Side-chain substitutions in a minibinder against Streptomyces WhiB

The target was the Streptomyces transcriptional regulator WhiB, with this sequence: MNTPLRPGFLGDATAACALAGADFYATDTAGQDDAKAVCLGCPLRPACLDYALTNDERFGVWGGLTVRERSRLRHDAGRWVDDEGRLRLACGTGPALAAHRAYGETCETCLGAQAARTEAARRGRLAAEHEKGGTVRGYGIHRLLGEPACAGCLAAQARQSAEQRKARTAARGGAVVPLRPRRARRLQAAS

The starting binder was this 64-residue minibinder: MKEIIEILIHLAKRAENNSWARDQGKPVAKRIVRKVFGGRLSEEEVDELGEELLNIVIEIVKQQ

The two are predicted to dock like this:
């Protein structure tokens, strides 16, 4: 049985690689990028990629992806090709989001899952900062999460701000920097 | 070098009934020739030896 190859793949339309002189089996980054550029304009790109994944093509640029990029996708067991010839992976995963971006698509399920992963990672890092009793780094994480800082992280931020003012005053040879009160603000920094 | 040789063998296996695969074998064979001869060849000599190498590999894989 003959394994189908480009051009004439699937018999529907001429693949862009049939008309291009690029090296689709280049092993260096520059050659691979040249081949990918040809694939980006190819009307058969989704079907070509599906063929390469299905048949485990071990070499060359297929459907705009290198061997290493296709290997990453092969580890996702939920892949298929839809009615528009686009490669699909299980929504909610990182590889699915990457595929959506490659097609210029917006998927709310994948975006929501990414946001949830980002929040979970931030909460994990925040918990580590809380084990230290609260930190300036933890204060920043609270702000990235869009929430008020806990007392420990807020106190750490306040201590750093006070030390920066003290260091600035010492570097100026003890010169006093005049305070400009905000409207309705009394001088509260003196302890 | 090992990967480039594997690519050439792979393309040679497909080349008998696929002119595009044969054409893709040409730059691969030329890369091997350049590596073996260290840049002492003219581009014409690289083209000739590359074509010969590709044809030899095609014949070898046909006898499998």
């Amino acid at each position: 049985m003959n394994t189908p190859l480009r051009p004439g793949f699937l018999g529907d339309a001429t693949a862009a690689c049939a008309l291009a002189g690029a090296d689709f089996y280049a092993t260096d980054t520059a050659g691979q990028d040249d081949a990918k550029a040809v694939c980006l304009g190819c009307p058969l790109r989704p079907a070509c990629l599906d063929y390469a994944l299905t048949n485990d093509e071990r070499f060359g640029v297929w459907g705009g992806l290198t061997v290493r990029e296709r290997s990453r996708l092969r580890h996702d067991a939920g892949r298929w090709v839809d009615d528009e010839g686009r490669l699909r992976l299980a929504c909610g995963t990182g590889p699915a989001l990457a595929a959506h971006r490659a097609y210029g698509e917006t998927c709310e399920t994948c975006l929501g899952a990414q946001a949830a992963r980002t929040e979970a990672a931030r909460r994990g890092r925040l918990a580590a900062e809380h084990e230290k009793g609260g930190t300036v780094r933890g204060y920043g994480i609270h702000r990235l999460l869009g929430e008020p800082a806990c007392a420990g992280c807020l106190a750490a931020q306040a201590r750093q701000s006070a030390e920066q003012r003290k260091a600035r005053t010492a570097a100026r040879g003890g010169a006093v920097v005049p305070l400009r009160p905000r409207r309705a603000r009394r001088l509260q920094a003196a302890s | 070098m090992k990967e480039i040789i594997e690519i050439l063998i792979h393309l040679a296996k497909r080349a008998e009934n696929n002119s595009w695969a044969r054409d893709q074998g040409k730059p691969v064979a030329k890369r091997i020739v350049r590596k073996v001869f260290g840049g002492r060849l003219s581009e014409e000599e690289v083209d000739e030896l590359g074509e010969e190498l590709l044809n030899i590999v095609i014949e070898i894989v046909k006898q499998q």

The site lay mostly on loops of the target. It took in an N-terminal stretch from Thr3 to Pro7, a run from Gly21 to Thr27 containing Asp23, Phe24 and Tyr25, and the loop residues Glu57, Phe59 and Trp62. Target helices added Leu10, Cys17, Ala18 and Tyr51. The binder faced this surface with its first two helices and the loop between them.

All structures and outcomes here are computed predictions, and none was tested in an experiment. Each variant was made from the best design so far, called the baseline, and substituted residues always belong to the binder.

1. The first variant changed Asn18 to Tyr in the loop and Gln24 to Ile in helix 2. Asn18 had grazed target Leu5 and Arg6, while Gln24 had hydrogen-bonded to the backbone of target Ala22 and Phe24 and rested against Phe24 and Tyr25. What the pair did to predicted binding was reduce it sharply, and the baseline stayed. The variant could not be placed reliably on the target. Isoleucine has no side-chain amide to pair with backbone, a plausible cause, although the tyrosine may also have contributed.

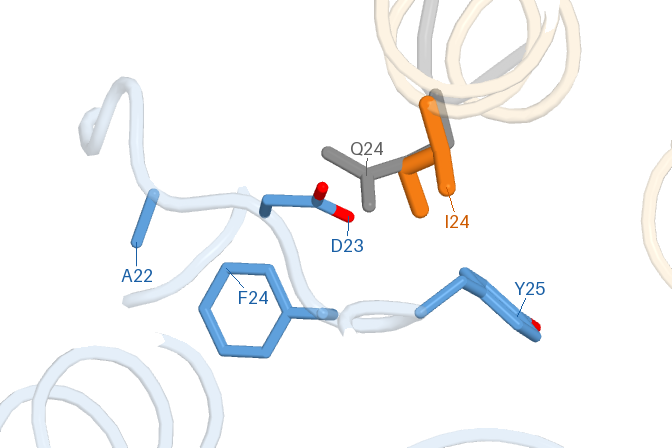
Gln24 to Ile, laid onto the baseline pose near target Ala22, Asp23, Phe24 and Tyr25, with the old side chain gray, the new one orange and target residues blue. Throughout, dashed lines are the polar contacts of just the one model drawn; the discussion ignores those that don't recur across predictions.

2. In helix 1, Glu3 to Lys was paired with Ile7 to Trp. Glu3 had only brushed target Thr27, whereas Ile7 had sat against target Tyr25 and Phe59. The affinity prediction was a steep decline from the baseline, and neither substitution was kept. No dependable binding arrangement emerged. An indole may have been too large for the space beside those aromatic rings, but its effect was mixed with that of the charge reversal.

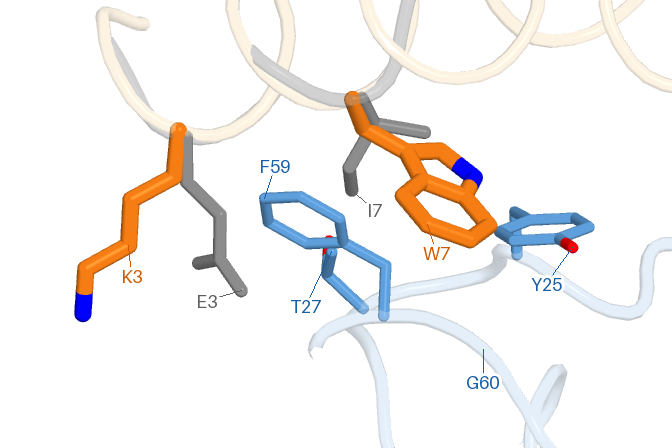
Ile7 to Trp and Glu3 to Lys, overlaid on the baseline pose near target Tyr25, Thr27 and Phe59.

3. Leu11 to Phe altered a helix 1 residue that had packed against target Tyr25. When it was introduced into the baseline, modelled binding was greatly weakened, so leucine stayed. The complex was too uncertain to read contacts from. Both side chains are hydrophobic, which suggests that the trouble lay in the size or shape of the rigid ring.

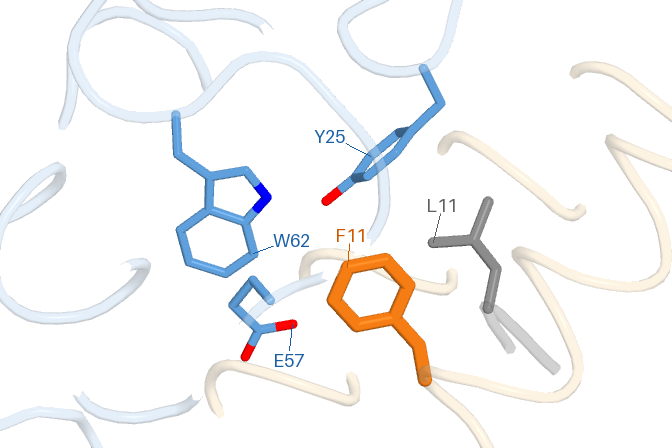
Leu11 to Phe, with target Tyr25, Glu57 and Trp62.

4. Glu6 to Arg and Arg14 to Asp reversed two charges on helix 1. Glu6 had lain against target Phe59, and Arg14 had contacted target Leu5 and formed a salt bridge with Glu57. The binder carrying both was predicted to underperform the baseline by a wide margin and was set aside. Its position on the target was unresolved. Aspartate would replace attraction to target Glu57 with repulsion, a likely cost, though neither reversal was tried alone.

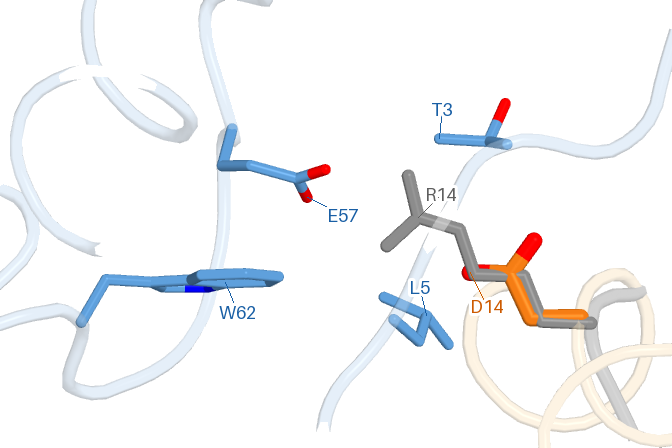
Arg14 to Asp, overlaid on the baseline pose near target Thr3, Leu5, Glu57 and Trp62.

5. This variant combined Ile7 to Tyr, His10 to Met and Asn18 to Ala. On helix 1, Ile7 had contacted target Tyr25 and shared Phe59 with the binder's His10, while loop residue Asn18 had skimmed target Leu5 and Arg6. The computed effect on binding was a large reduction, leaving the baseline in place. There was no trustworthy structure to inspect. Crowding by a ring at position 7 was again possible, but the blame could not be assigned.

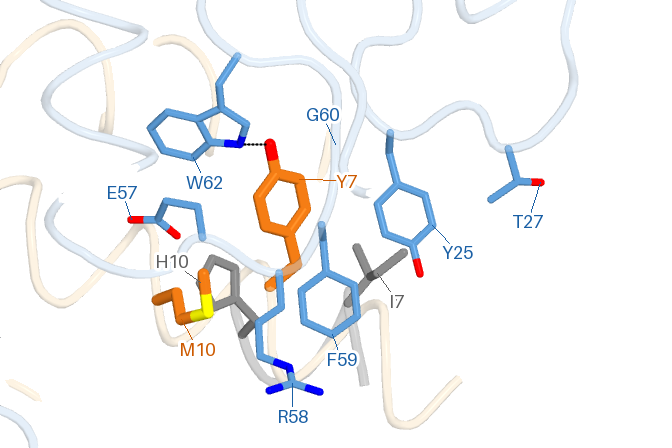
Ile7 to Tyr and His10 to Met, with target residues including Tyr25, Glu57 and Phe59.

6. Arg14 to Lys came with Trp20 to Phe in helix 2. Arg14 had engaged target Leu5 and Glu57. Trp20 had nestled among target Arg6, Cys17, Phe24 and Tyr25 and hydrogen-bonded to the Cys17 backbone. Predicted affinity declined from the baseline, and the pair was dropped. Lys14 kept the salt bridge but lost target Leu5. Phe20 contacted target Leu5, Cys17 and Phe24 and, lacking the indole NH, made no hydrogen bond. Losses at either position could have explained the decline.

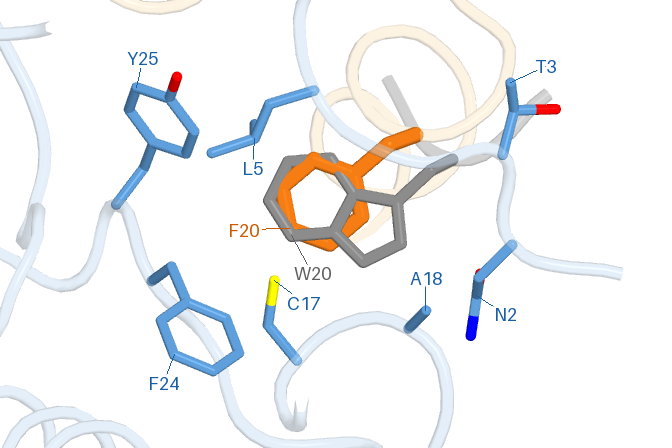
Trp20 to Phe, with target residues including Leu5, Cys17, Phe24 and Tyr25.

7. Ile4 to Asn changed a helix 1 residue that had made no consistent contact with the target. When it was introduced, predicted binding improved, and this variant became the baseline. Asn4 only grazed target Thr27, too little to explain the gain. A polar side chain may simply have suited this edge of the interface better than a hydrophobic one.

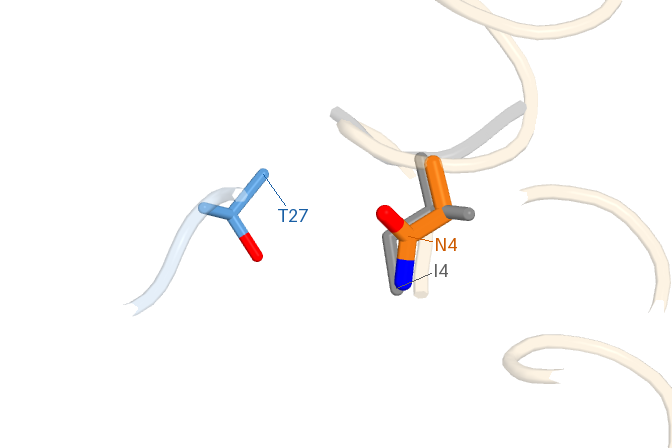
Ile4 to Asn, with target Thr27.

8. Asn4 to Ser was combined with Trp20 to Tyr. Asn4 had lightly touched target Thr27, and Trp20 had spanned target Leu5, Arg6, Cys17, Phe24 and Tyr25 while keeping its backbone hydrogen bond. This binder was predicted to fall far short of the baseline and was not retained. Ser4 still brushed target Thr27. Tyr20 kept target Leu5, Arg6 and Cys17 but lost Phe24, Tyr25 and the hydrogen bond. That made position 20 the likelier source of the decline, without clearing the serine.

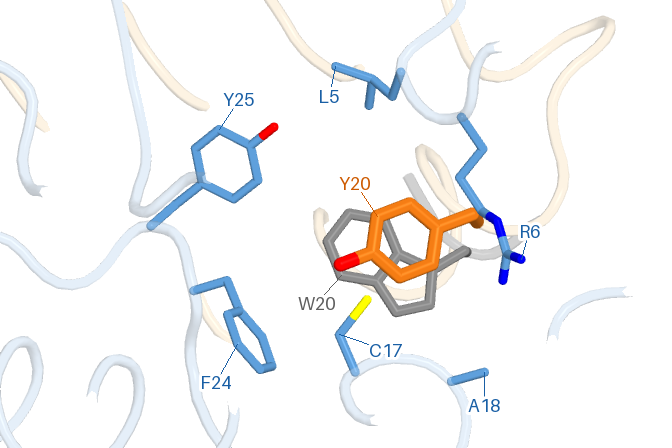
Trp20 to Tyr, with target residues including Leu5, Arg6, Cys17, Phe24 and Tyr25.

9. Asn4 to Leu replaced the amide that had just reached target Thr27. What this did to modelled binding was reduce it, so Asn4 remained. Leu4 made the same faint contact, leaving no visible cause. Still, asparagine had now done better than both isoleucine and leucine, consistent with a preference for polarity here.

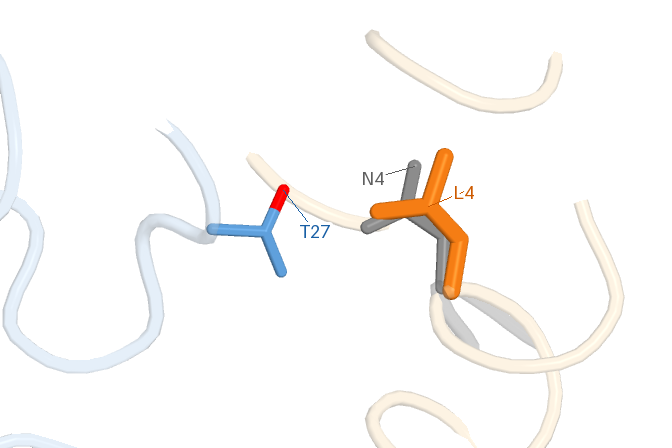
Asn4 to Leu, with target Thr27.

10. Glu3 to Ile was tried with Trp20 to Phe. In this baseline Glu3 had rested on target Thr27, and Trp20 had held its broad contact around target Cys17 and Phe24. Expected affinity showed no real departure from the baseline, which was kept. Ile3 reached target Phe59 as well as Thr27, while Phe20 retained only its packing against target Cys17 and Phe24. A gain at one position may have offset a loss at the other, or both may have mattered little.

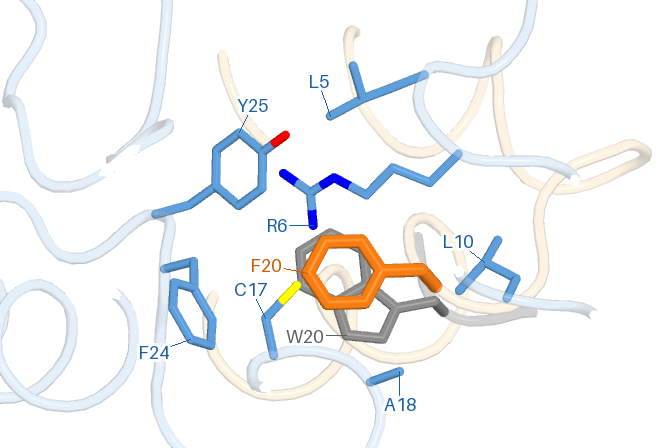
Trp20 to Phe, with target residues including Arg6, Cys17, Phe24 and Tyr25.

11. Lys13 to Arg, Asn18 to Trp and Trp20 to Phe were made together. Lys13, in helix 1, had lacked a stable contact, Asn18 had skimmed target Pro4, Leu5 and Arg6, and Trp20 had bridged the target's N-terminal stretch, Cys17, Phe24 and Tyr25. With these introduced, computed binding improved, and all three entered the baseline. Trp18 lay against target Arg6, Pro7, Leu10 and Trp62, and Phe20 against target Cys17, Ala18 and Phe24. Arg13 grazed target Thr3 and Pro4, and the binder's unchanged Arg14 gained a hydrogen bond to target Tyr51. A broad indole covering a largely nonpolar patch was an appealing explanation, especially as earlier Phe20 variants had brought no gain, but no variant isolated it.

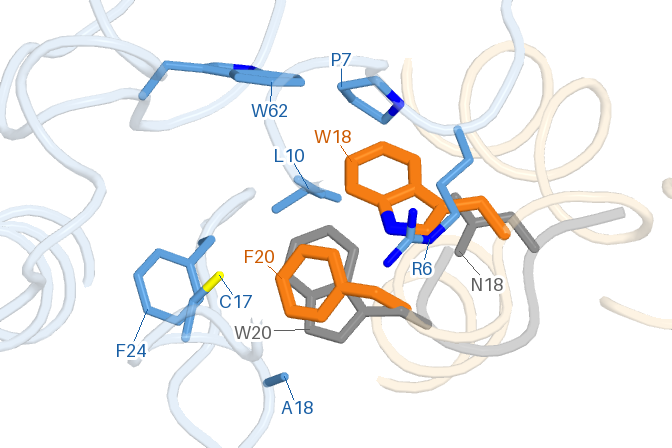
Trp20 to Phe and Asn18 to Trp, with target Arg6, Pro7, Leu10, Cys17, Ala18, Phe24 and Trp62.

12. Glu6 to Ala shortened a side chain that had leaned on target Phe59. The binder carrying it roughly matched the baseline in predicted binding, and Glu6 was retained. Ala6 still contacted that ring, suggesting that the atoms nearest the helix sufficed and the carboxylate added little.

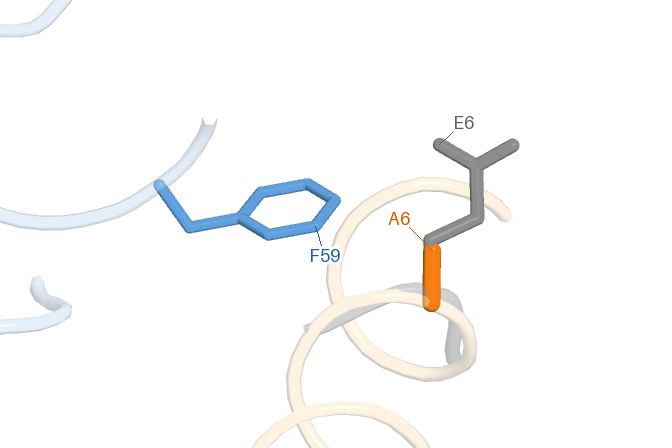
Glu6 to Ala, with target Phe59.

13. Ile7 to Trp was now made alone, at the residue that had fitted against target Tyr25 and Phe59. Its effect on predicted binding was a severe reduction, and isoleucine stayed. Trp7 contacted target Tyr25, Thr27 and Phe59. Elsewhere, binder Glu3 lost its packing against target Thr27, and binder Arg14 picked up target Leu5. The larger residue thus touched more of the target yet probably fitted less well, in keeping with both earlier variants that had put a ring here.

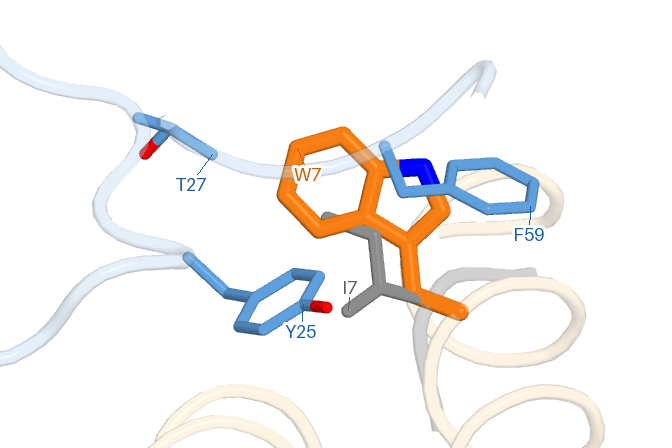
Ile7 to Trp, with target Tyr25, Thr27 and Phe59.

14. Arg31 to Tyr changed a helix 2 residue that had formed a salt bridge with target Asp23 and a hydrogen bond to the backbone of target Tyr25. The affinity prediction was a large decline from the baseline, so arginine was kept. No reliable complex was obtained. Tyrosine lacks the charge and flexible reach of arginine, and presumably could not replace those polar links.

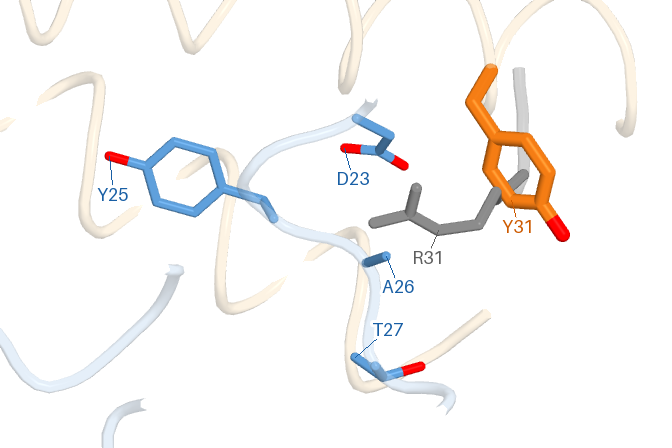
Arg31 to Tyr, with target Asp23, Tyr25, Ala26 and Thr27.

15. Asn4 to Leu was paired with Val28 to Ile in helix 2. The old residues had made only glancing contact with target Thr27 and Tyr25, respectively. When the pair was introduced, modelled binding was weakened, and the baseline stood. Leu4 remained marginal, while Ile28 packed against target Tyr25. Binder Arg31 traded its hydrogen bond to the target's Tyr25 backbone for one to Thr27. Leu4 had already been unfavorable alone and might have accounted for the decline; the added packing did not rescue it.

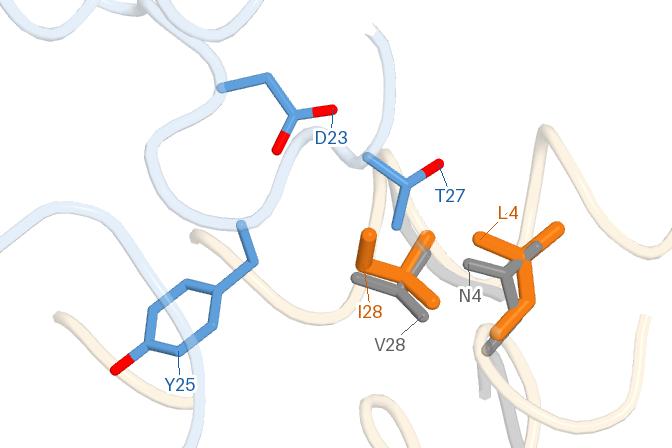
Val28 to Ile and Asn4 to Leu, with target Asp23, Tyr25 and Thr27.

16. In the binder's helix 2, Asp23 to Glu accompanied Pro27 to Phe. Binder Asp23 had made no lasting contact, and Pro27 had rested against the target's own Asp23. The binder carrying both was predicted to outperform the baseline and replaced it. Glu23 stayed off the interface, Phe27 spread across target Gly21, Ala22 and Asp23, and binder Asn17 gained a hydrogen bond to the backbone of target Pro4. Small residues leave a loop's backbone accessible to a flat ring, and removing proline may also have steadied the helix. Both ideas pointed to Phe27, although glutamate also favors helices more than aspartate does and could have shared the credit.

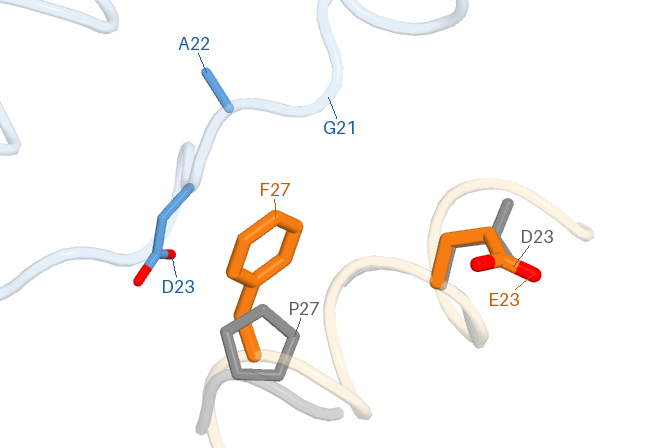
Pro27 to Phe and Asp23 to Glu in the binder, with target Gly21, Ala22 and Asp23.

17. Leu11 to Tyr replaced the helix 1 leucine that had abutted target Tyr25. What it did to expected binding was reduce it greatly, and the baseline was unchanged. The variant had no well-defined placement. Phenylalanine had fared similarly, so ring bulk seemed a better explanation than the hydroxyl.

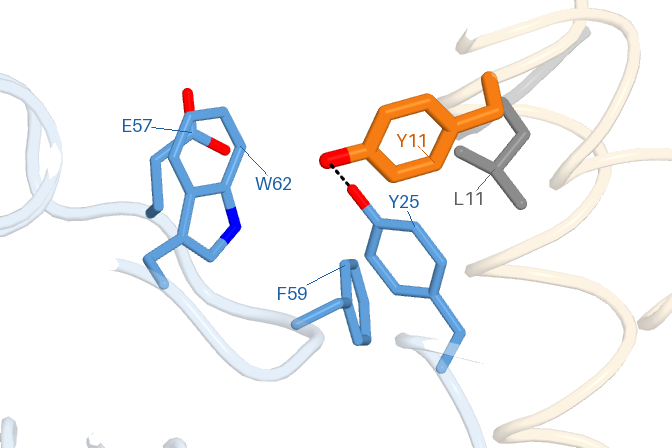
Leu11 to Tyr, with target Tyr25, Glu57, Phe59 and Trp62.

The best design overall was variant 16, which carried Ile4 to Asn, Lys13 to Arg, Asn18 to Trp, Trp20 to Phe, Asp23 to Glu and Pro27 to Phe. Its interface was modelled with confidence, and its predicted binding was far better than that of the starting binder.

Its sequence was: MKENIEILIHLARRAENWSFAREQGKFVAKRIVRKVFGGRLSEEEVDELGEELLNIVIEIVKQQ

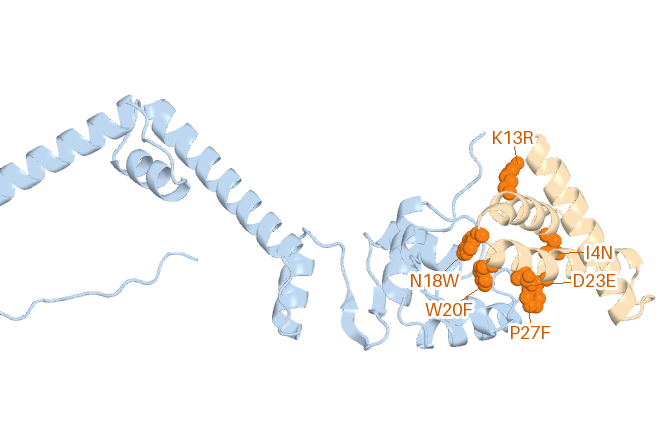
The whole final complex, with the target pale blue, the binder pale orange and side chains that differ from the start as orange spheres.

Against this target, the predictions favored compact aliphatic residues at the center of the interface, with binder Ile7 and Leu11 on target Tyr25, and binder Ile7 and His10 on target Phe59. Around them they favored keeping the polar anchors: Arg14 for target Glu57 and Tyr51, Gln24 for the backbone of target Ala22 and Phe24, and Arg31 for target Asp23 and the Tyr25 backbone. Of those anchors, only Arg31 was changed alone.

Aromatic residues were favored farther out, though always in combined substitutions: Trp18 over target Arg6, Pro7, Leu10 and Trp62, Phe20 by target Cys17, Ala18 and Phe24, and Phe27 along target Gly21 through Asp23. Binder position 4 did best with polar asparagine, and position 6 tolerated alanine. The predictions argued against branched hydrophobic residues at position 4, probably against tyrosine at 20, and most strongly against stripping the polar anchors or placing aromatic rings at 7 and 11.